Reshaping a minibinder against protein disulfide-isomerase

The surface this binder covers on protein disulfide-isomerase from Rhynocoris fuscipes is mostly helical, a patch of leucine, methionine and proline bordered by lysines and arginines. The structures and outcomes described here are all computed, and none has been tested at the bench.

The target, possibly a single domain of the protein: MSTYSRHSSQTLPENWDKGAVTVLVASNFHSIAYDRQKHVLVKFYAPWCGQCRLMAPMYNQLGKMYRHREDIVIAKYDGSKNELPVYITGYPTLKLFRKGDNRVIDYTGPRKLRNLMAFINYFDQSEQSSLNVDDSRSRQSSDSRSRDNGCKGCIII

The starting minibinder, 85 residues long: QEYLSDEAIELYDKAYDIFVEIAGIEGPTAEQAQEILNAKQEELGLTEEQAEALAKRLAKINFGDVSDEEIDAAFNRFLAEALSQ

Predicted structure:
């Protein structure tokens, strides 16, 4: 009888949190992805997935764009070496674990730097817009334009 | 870490589109890479000589046989050359 891992988790690499893109494995996924203090974008990938591999340079640059933000994490998860913690229909899959409520939002837009930044910034700015609405509480609370779900490529699960 | 301005992001995405189109071909020839680069070379500010050199370099890469680190390095070399004119 051959022996294999029943945990379906990679060993956590030593430098998992040192790069522009945080490495998630099954054992650290929940503590990082569901941190309510942070937006966490996760790329679910496999090493045999050609589109995932071509995406890597742009995804690394995305991580660099947000490295100065303590409340935004750009992360990756190898679905071929770790049990899947969420429902995945194919690779690559991009899911945002939203700051505050941990709502999981699928990104299905263009896999380009500008588009992914716009996606992240939309949710970051929406939180700030909520706070600004509180500052204008003496006015009519009828401004719902930001609630029109103007985030192109967003899918809320 | 290296932050990109809005203008640099636009150029980045143009360069990335070209890279992915070429690298997505299984076993691309220099001619196929050149045709793609020619369609976009003015947007990147490349001379015809620079576009030809880039096309030949990209056509030598078999992305199925290289690591993600090698793919990343190949794109960053491509981007640096495209931006250095």

The binder's first helix lays Ile9, Tyr12 and Tyr16 across the hydrophobic patch, while its fourth helix covers target Arg53, Pro57 and Asn60. Each mutant is made from the running best, initially this design, and compared with it.

The first mutant changes glutamate 10 to glutamine, aspartate 13 to serine and tyrosine 16 to glutamine, all in helix 1. Glu10 grazes target Arg114, Asp13 hydrogen-bonds to the target backbone at Leu113 and Arg114, and Tyr16 does so at Leu54. Predicted binding is greatly reduced. Gln16 finds the backbone of target Arg111 instead, and Ser13 loses its hydrogen bonds, which may remove an important anchor.

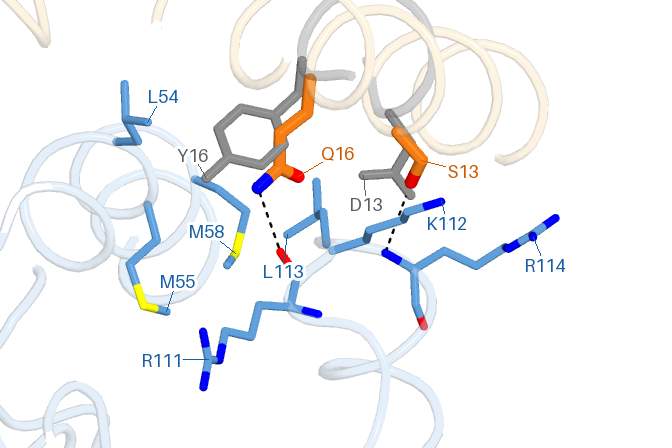
Tyrosine 16 to glutamine and aspartate 13 to serine, old side chains gray and new ones orange, with target residues including Leu54, Arg111 and Leu113 in blue. Dashes in these pictures mark polar contacts in a single prediction; only those that persist from model to model count as bonds in the text.

Next comes aspartate 68 to glutamate, in helix 4, where the aspartate forms a salt bridge with target Arg53. This is a predicted gain, and the edit is kept. Glu68 lies against target Arg53 and Ala56 and pairs with Lys43 and Lys76 on the target's strands. The extra methylene probably brings the carboxylate within their reach.

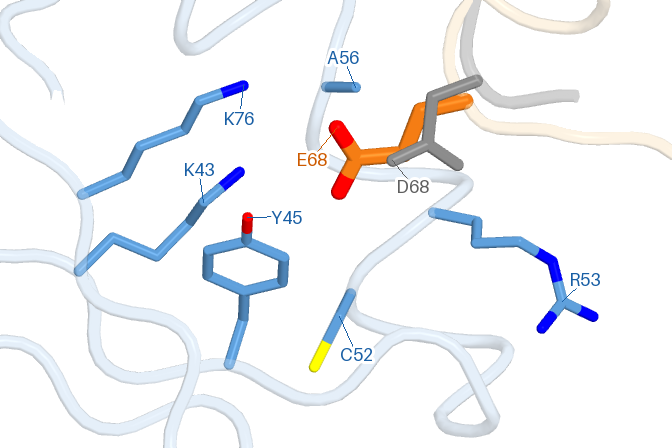
Aspartate 68 to glutamate, with target Lys43, Arg53 and Lys76.

In the same helix, isoleucine 71 to tyrosine is combined with phenylalanine 75 to arginine. Both original residues rest on target Pro57, and Ile71 also meets Arg53 and Leu54. The mutant is expected to be a much weaker binder. It cannot be placed reliably on the target, plausibly because added bulk and charge disrupt a close hydrophobic fit.

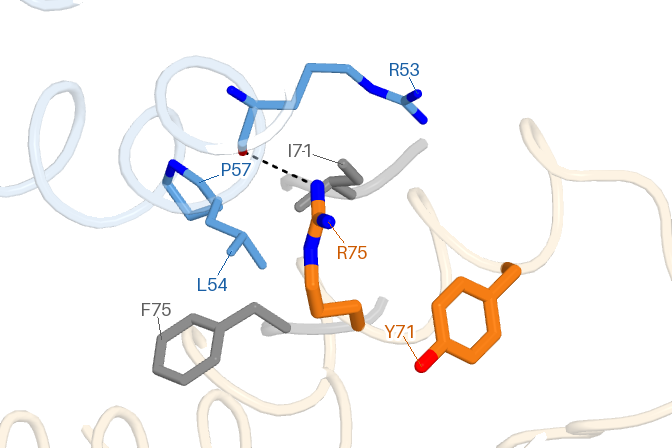
Isoleucine 71 to tyrosine and phenylalanine 75 to arginine, with target Arg53, Leu54 and Pro57.

Another mutant pairs isoleucine 71 to valine with valine 66 to leucine, at a loop position whose backbone hydrogen-bonds to target Arg53. Predicted binding is improved, and both edits carry forward. The new residues keep the same partners as the old, so the contacts do not explain the gain.

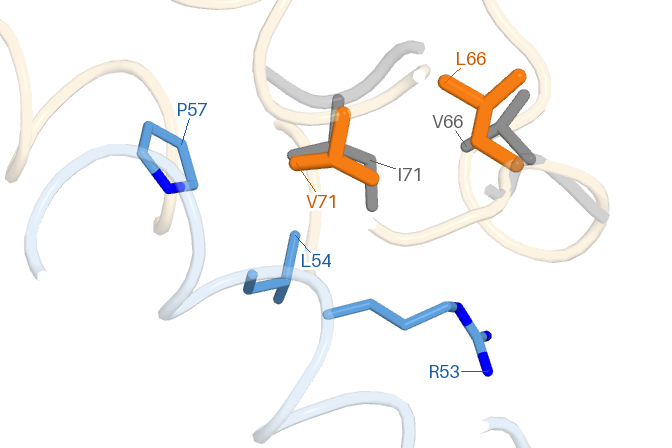
Isoleucine 71 to valine and valine 66 to leucine, with target Arg53, Leu54 and Pro57.

Three acids then change together: aspartate 13 to alanine, glutamate 68 to lysine and aspartate 72 to tyrosine. On the target, they engage the Leu113 and Arg114 backbone, the strand lysines and Asn60, respectively. The result is a large predicted loss, with no dependable binding arrangement. Alanine has no side-chain hydrogen bonds to offer, and Lys68 would presumably be repelled by the target's lysines.

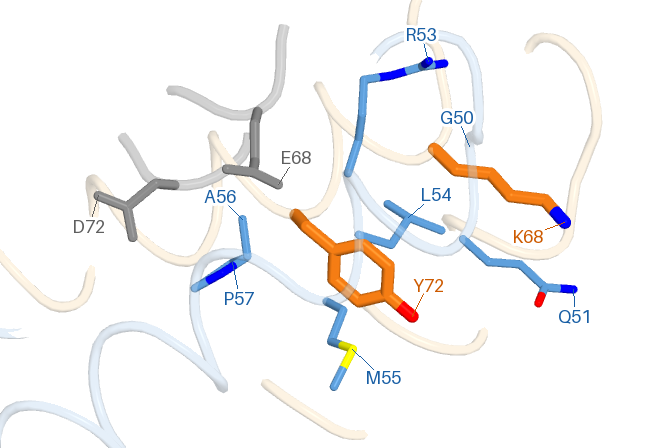
Glutamate 68 to lysine and aspartate 72 to tyrosine, overlaid on the earlier design's pose near target Arg53, Ala56 and Pro57.

Glutamate 68 to leucine and aspartate 72 to serine revisit those helix 4 sites, joined by glycine 64 to aspartate in the loop that skims target Arg53. The combination is computed to be strongly unfavorable. Ser72 still hydrogen-bonds to target Asn60, while Leu68 lies against target Tyr45 and Pro47 and cannot form salt bridges. Removing negative charge from this basic site is a likely cost, as is looser packing around target Leu54.

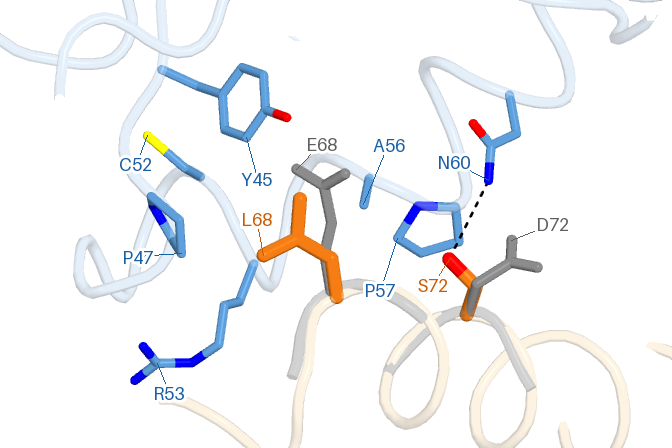
Glutamate 68 to leucine and aspartate 72 to serine, with target Tyr45, Pro47, Pro57 and Asn60.

The next edits are tyrosine 3 to asparagine, glycine 64 to lysine and aspartate 72 to phenylalanine. Tyr3, in the N-terminal loop, covers target Met65, Gly64 lies near Arg53, and Asp72 bonds to Asn60. Together they are predicted to diminish binding. The binder's Lys64 gains a backbone hydrogen bond to target Arg53 and Phe72 settles against target Ala56, Pro57 and Asn60. However, Asn3 hardly reaches Met65, the Asn60 hydrogen bond goes, and Glu68 releases target Lys43, losses that may outweigh the additions.

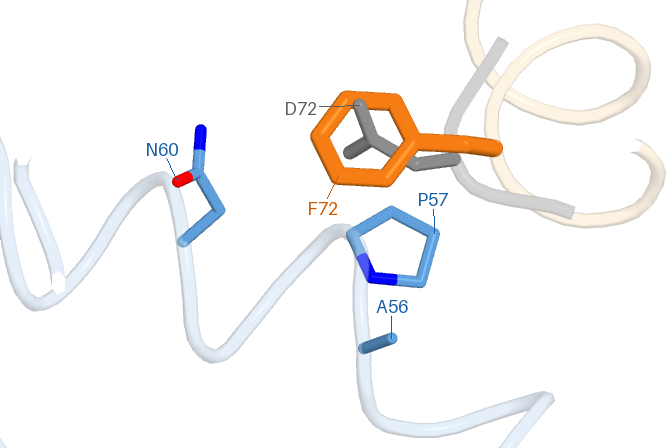
Aspartate 72 to phenylalanine, with target Ala56, Pro57 and Asn60.

Tyrosine 12 to phenylalanine arrives with glutamine 1 to serine and glutamine 50 to threonine. Tyr12 sits among target Met58, Gln61 and Leu113 and hydrogen-bonds to the Pro57 backbone; Gln1 brushes target Arg67, and Gln50, in helix 3, has no lasting contact. The set is predicted to boost binding and becomes the running best. Phe12 keeps the packing without the hydrogen bond, while Ser1 and Thr50 stay off the interface. Perhaps this largely nonpolar site prefers a bare ring, though that edit is not isolated.

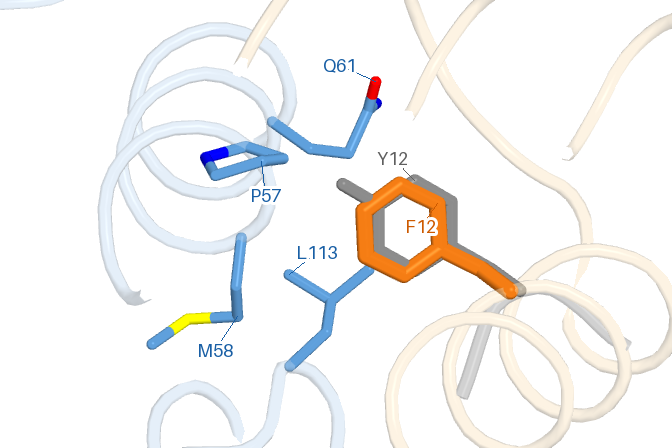
Tyrosine 12 to phenylalanine, with target Pro57, Met58, Gln61 and Leu113.

Lysine 40 to arginine, off the interface in helix 2, is tried with glycine 64 to glutamate, where the backbone now bonds to target Arg53. Predicted binding is essentially unchanged, and neither edit is kept. Glu64 makes the same backbone bond, and its side chain appears to add nothing here.

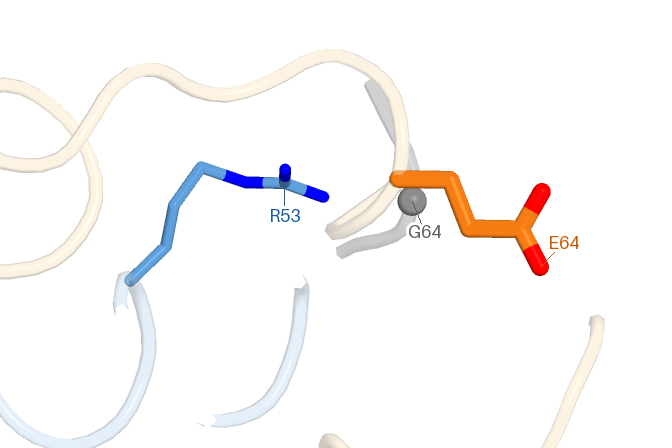
Glycine 64 to glutamate, with target Arg53.

Glutamate 81 to isoleucine alters a helix 4 position with no regular partner on the target. There is no appreciable predicted gain or loss, so the glutamate stays. The isoleucine finds no partner either, which probably explains the indifference.

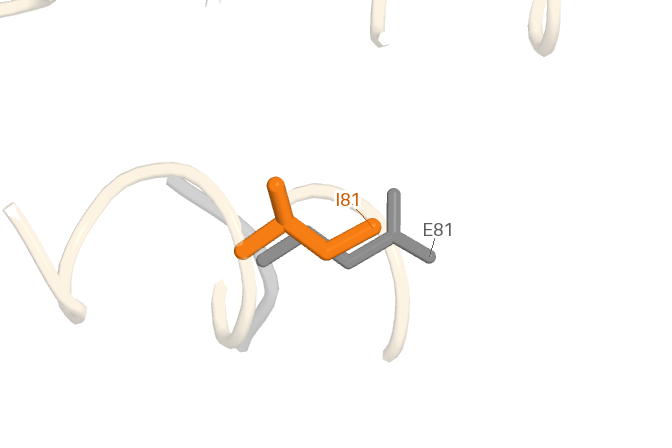
Glutamate 81 to isoleucine, with no target residue near enough to draw.

Another mutant combines glutamate 2 to lysine, tyrosine 16 to histidine and glutamate 68 to arginine. Glu2 pairs with target Arg67 and bonds through its backbone to Gln61, Tyr16 touches target Leu54 and Met58, and Glu68 holds the strand lysines. Predicted binding is reduced. His16 preserves the hydrogen bond to Leu54, but Lys2 makes only glancing contacts and Arg68, despite bonding to target Tyr45, sits close to target Lys76. Charge repulsion is a reasonable suspect.

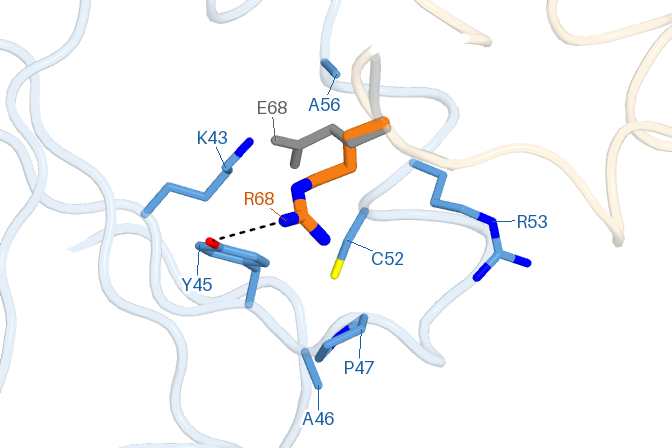
Glutamate 68 to arginine, with target Lys43, Tyr45 and Arg53.

Glycine 64 to glutamate returns beside target Arg53, now with lysine 14 to asparagine, glutamate 42 to aspartate and glutamate 48 to aspartate, at noncontacting positions in helices 1, 2 and 3. This mutant is expected to be a stronger binder, and all four edits are kept. Glu64 now forms a salt bridge with Arg53 in place of the backbone bond. That may help, but the same edit brings no gain alongside Arg40, so its companions may matter too.

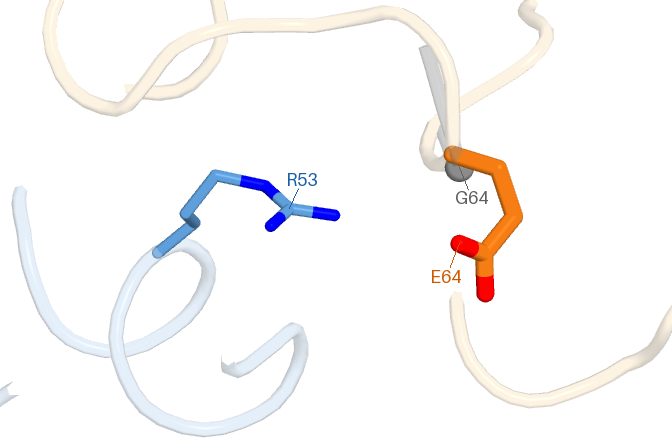
Glycine 64 to glutamate, beside target Arg53.

Back in helix 1 are isoleucine 9 to valine and aspartate 13 to glutamate. Ile9 nestles among target Met65, Leu113, Arg114 and Met117, beside the backbone that Asp13 holds. Predicted binding stays about level, and the running best stands. Val9 loses the methionines while Glu13 retains the hydrogen bonds, suggesting some latitude in side-chain length.

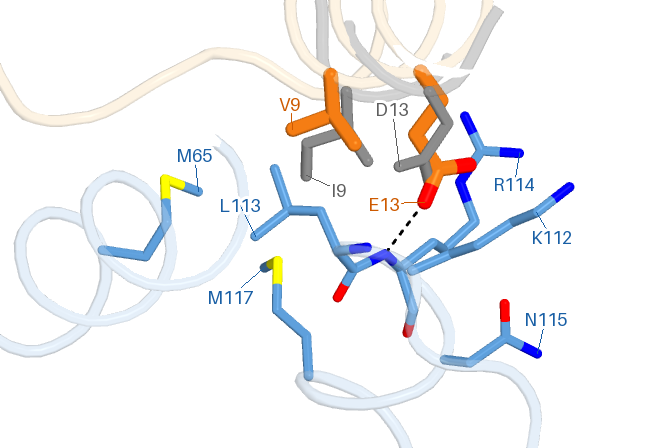
Isoleucine 9 to valine and aspartate 13 to glutamate, with target Met65, Leu113, Arg114 and Met117.

Tyrosine 16 to phenylalanine, phenylalanine 19 to leucine and valine 71 to isoleucine all border target Leu54, which the old residues hydrogen-bond to, graze and press against, respectively. The set is computed to be roughly neutral and is dropped. Leu19 remains peripheral and Ile71 keeps the same partners. Phe16 lies against target Leu54, Pro57 and Met58, possibly making up for its missing hydrogen bond.

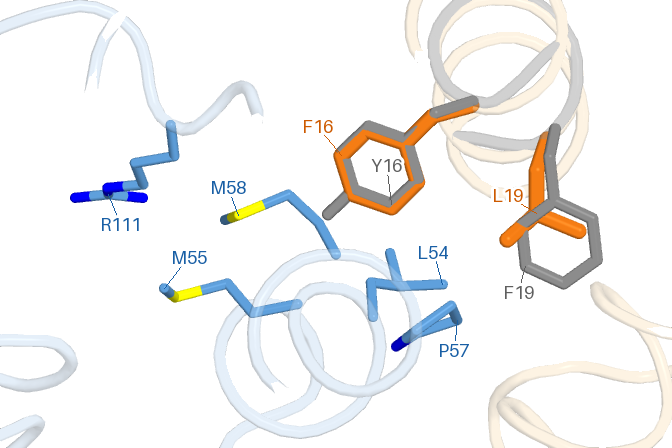
Tyrosine 16 to phenylalanine and phenylalanine 19 to leucine, with target Leu54, Pro57 and Met58.

Glutamate 2 to methionine, phenylalanine 12 to glutamate and glutamate 68 to arginine replace residues that meet target Gln61, the Met58 and Leu113 patch, and the strand lysines, respectively. The predicted loss is large, and the binder's placement becomes uncertain. Burying a carboxylate in the hydrophobic patch and facing lysines with arginine could both contribute.

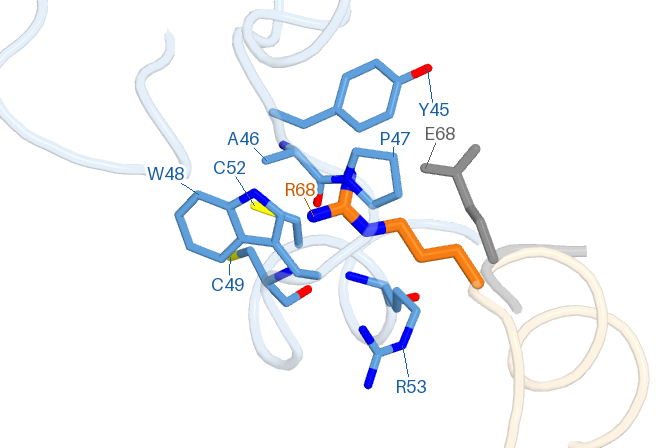
Glutamate 68 to arginine, overlaid on the earlier design's pose near target Tyr45, Pro47 and Arg53.

Glutamate 68 to aspartate shortens the acid facing those lysines, and comes with aspartate 17 to serine and alanine 23 to glycine. In helix 1, Asp17 pairs with target Lys112 and Ala23 touches target Leu54. Predicted binding is little changed, and the edits are not adopted. Ser17 hydrogen-bonds to Lys112, and Asp68 loses the lysine salt bridges. Those bridges therefore seem dispensable here, perhaps because binder Phe63 picks up contacts with target Arg53 and Leu54.

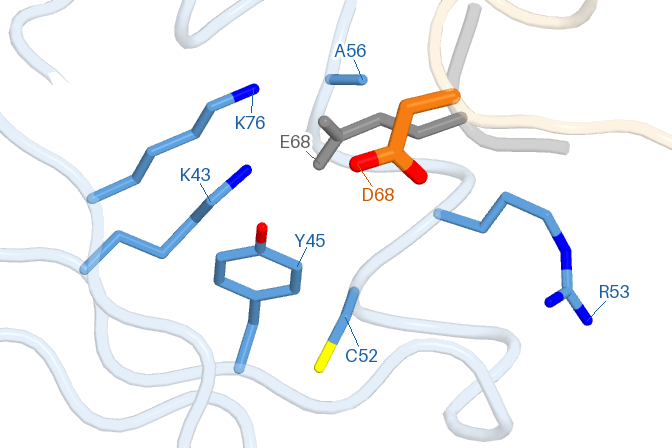
Glutamate 68 to aspartate, with target Lys43, Ala56 and Lys76.

Tyrosine 3 to phenylalanine and isoleucine 9 to leucine change residues that both lean on target Met65. The mutant is expected to bind about as well as the running best, which is retained. Each new side chain keeps its predecessor's partners, so hydrophobic character seems to matter more than exact shape.

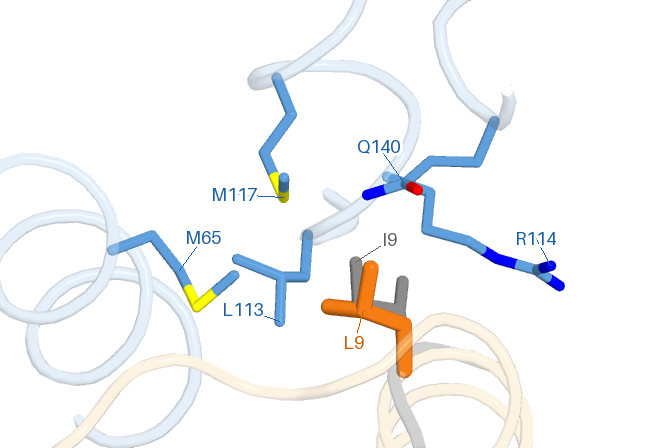
Isoleucine 9 to leucine, with target Met65, Leu113, Arg114 and Met117.

The best design overall is the twelfth mutant: SEYLSDEAIELFDNAYDIFVEIAGIEGPTAEQAQEILNAKQDELGLTDETAEALAKRLAKINFEDLSEEEVDAAFNRFLAEALSQ

It differs from the start by Ser1, Phe12, Asn14, Asp42, Asp48, Thr50, Glu64, Leu66, Glu68 and Val71. Its interface is modelled with confidence, and it is expected to be a much stronger binder than the starting design.

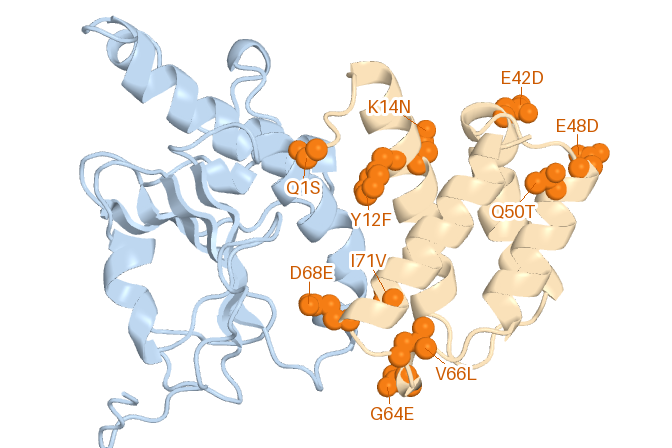
The whole final complex, target pale blue and binder pale orange, with side chains that differ from the start as orange spheres.

For this target, the predictions favor a hydrophobic center with acidic edges. In the center, they favor phenylalanine at binder position 12, an aromatic ring at 3 and 16, and an aliphatic side chain at 9, with valine or isoleucine at 71 and phenylalanine at 75 over target Pro57. At the edges, they favor a carboxylate at 13 for the backbone of target Leu113 and Arg114, and another at 68, where glutamate gives the only gain traceable to a single edit. Binder Glu64 and Asp72 suit target Arg53 and Asn60, though their separate contributions are uncertain. Judging from mutants with several edits at once, the predictions argue against charge at 12 or 75, tyrosine at 71, and loss of the acids at 13, 68 or 72, and in particular against a positive side chain facing target Lys43 and Lys76.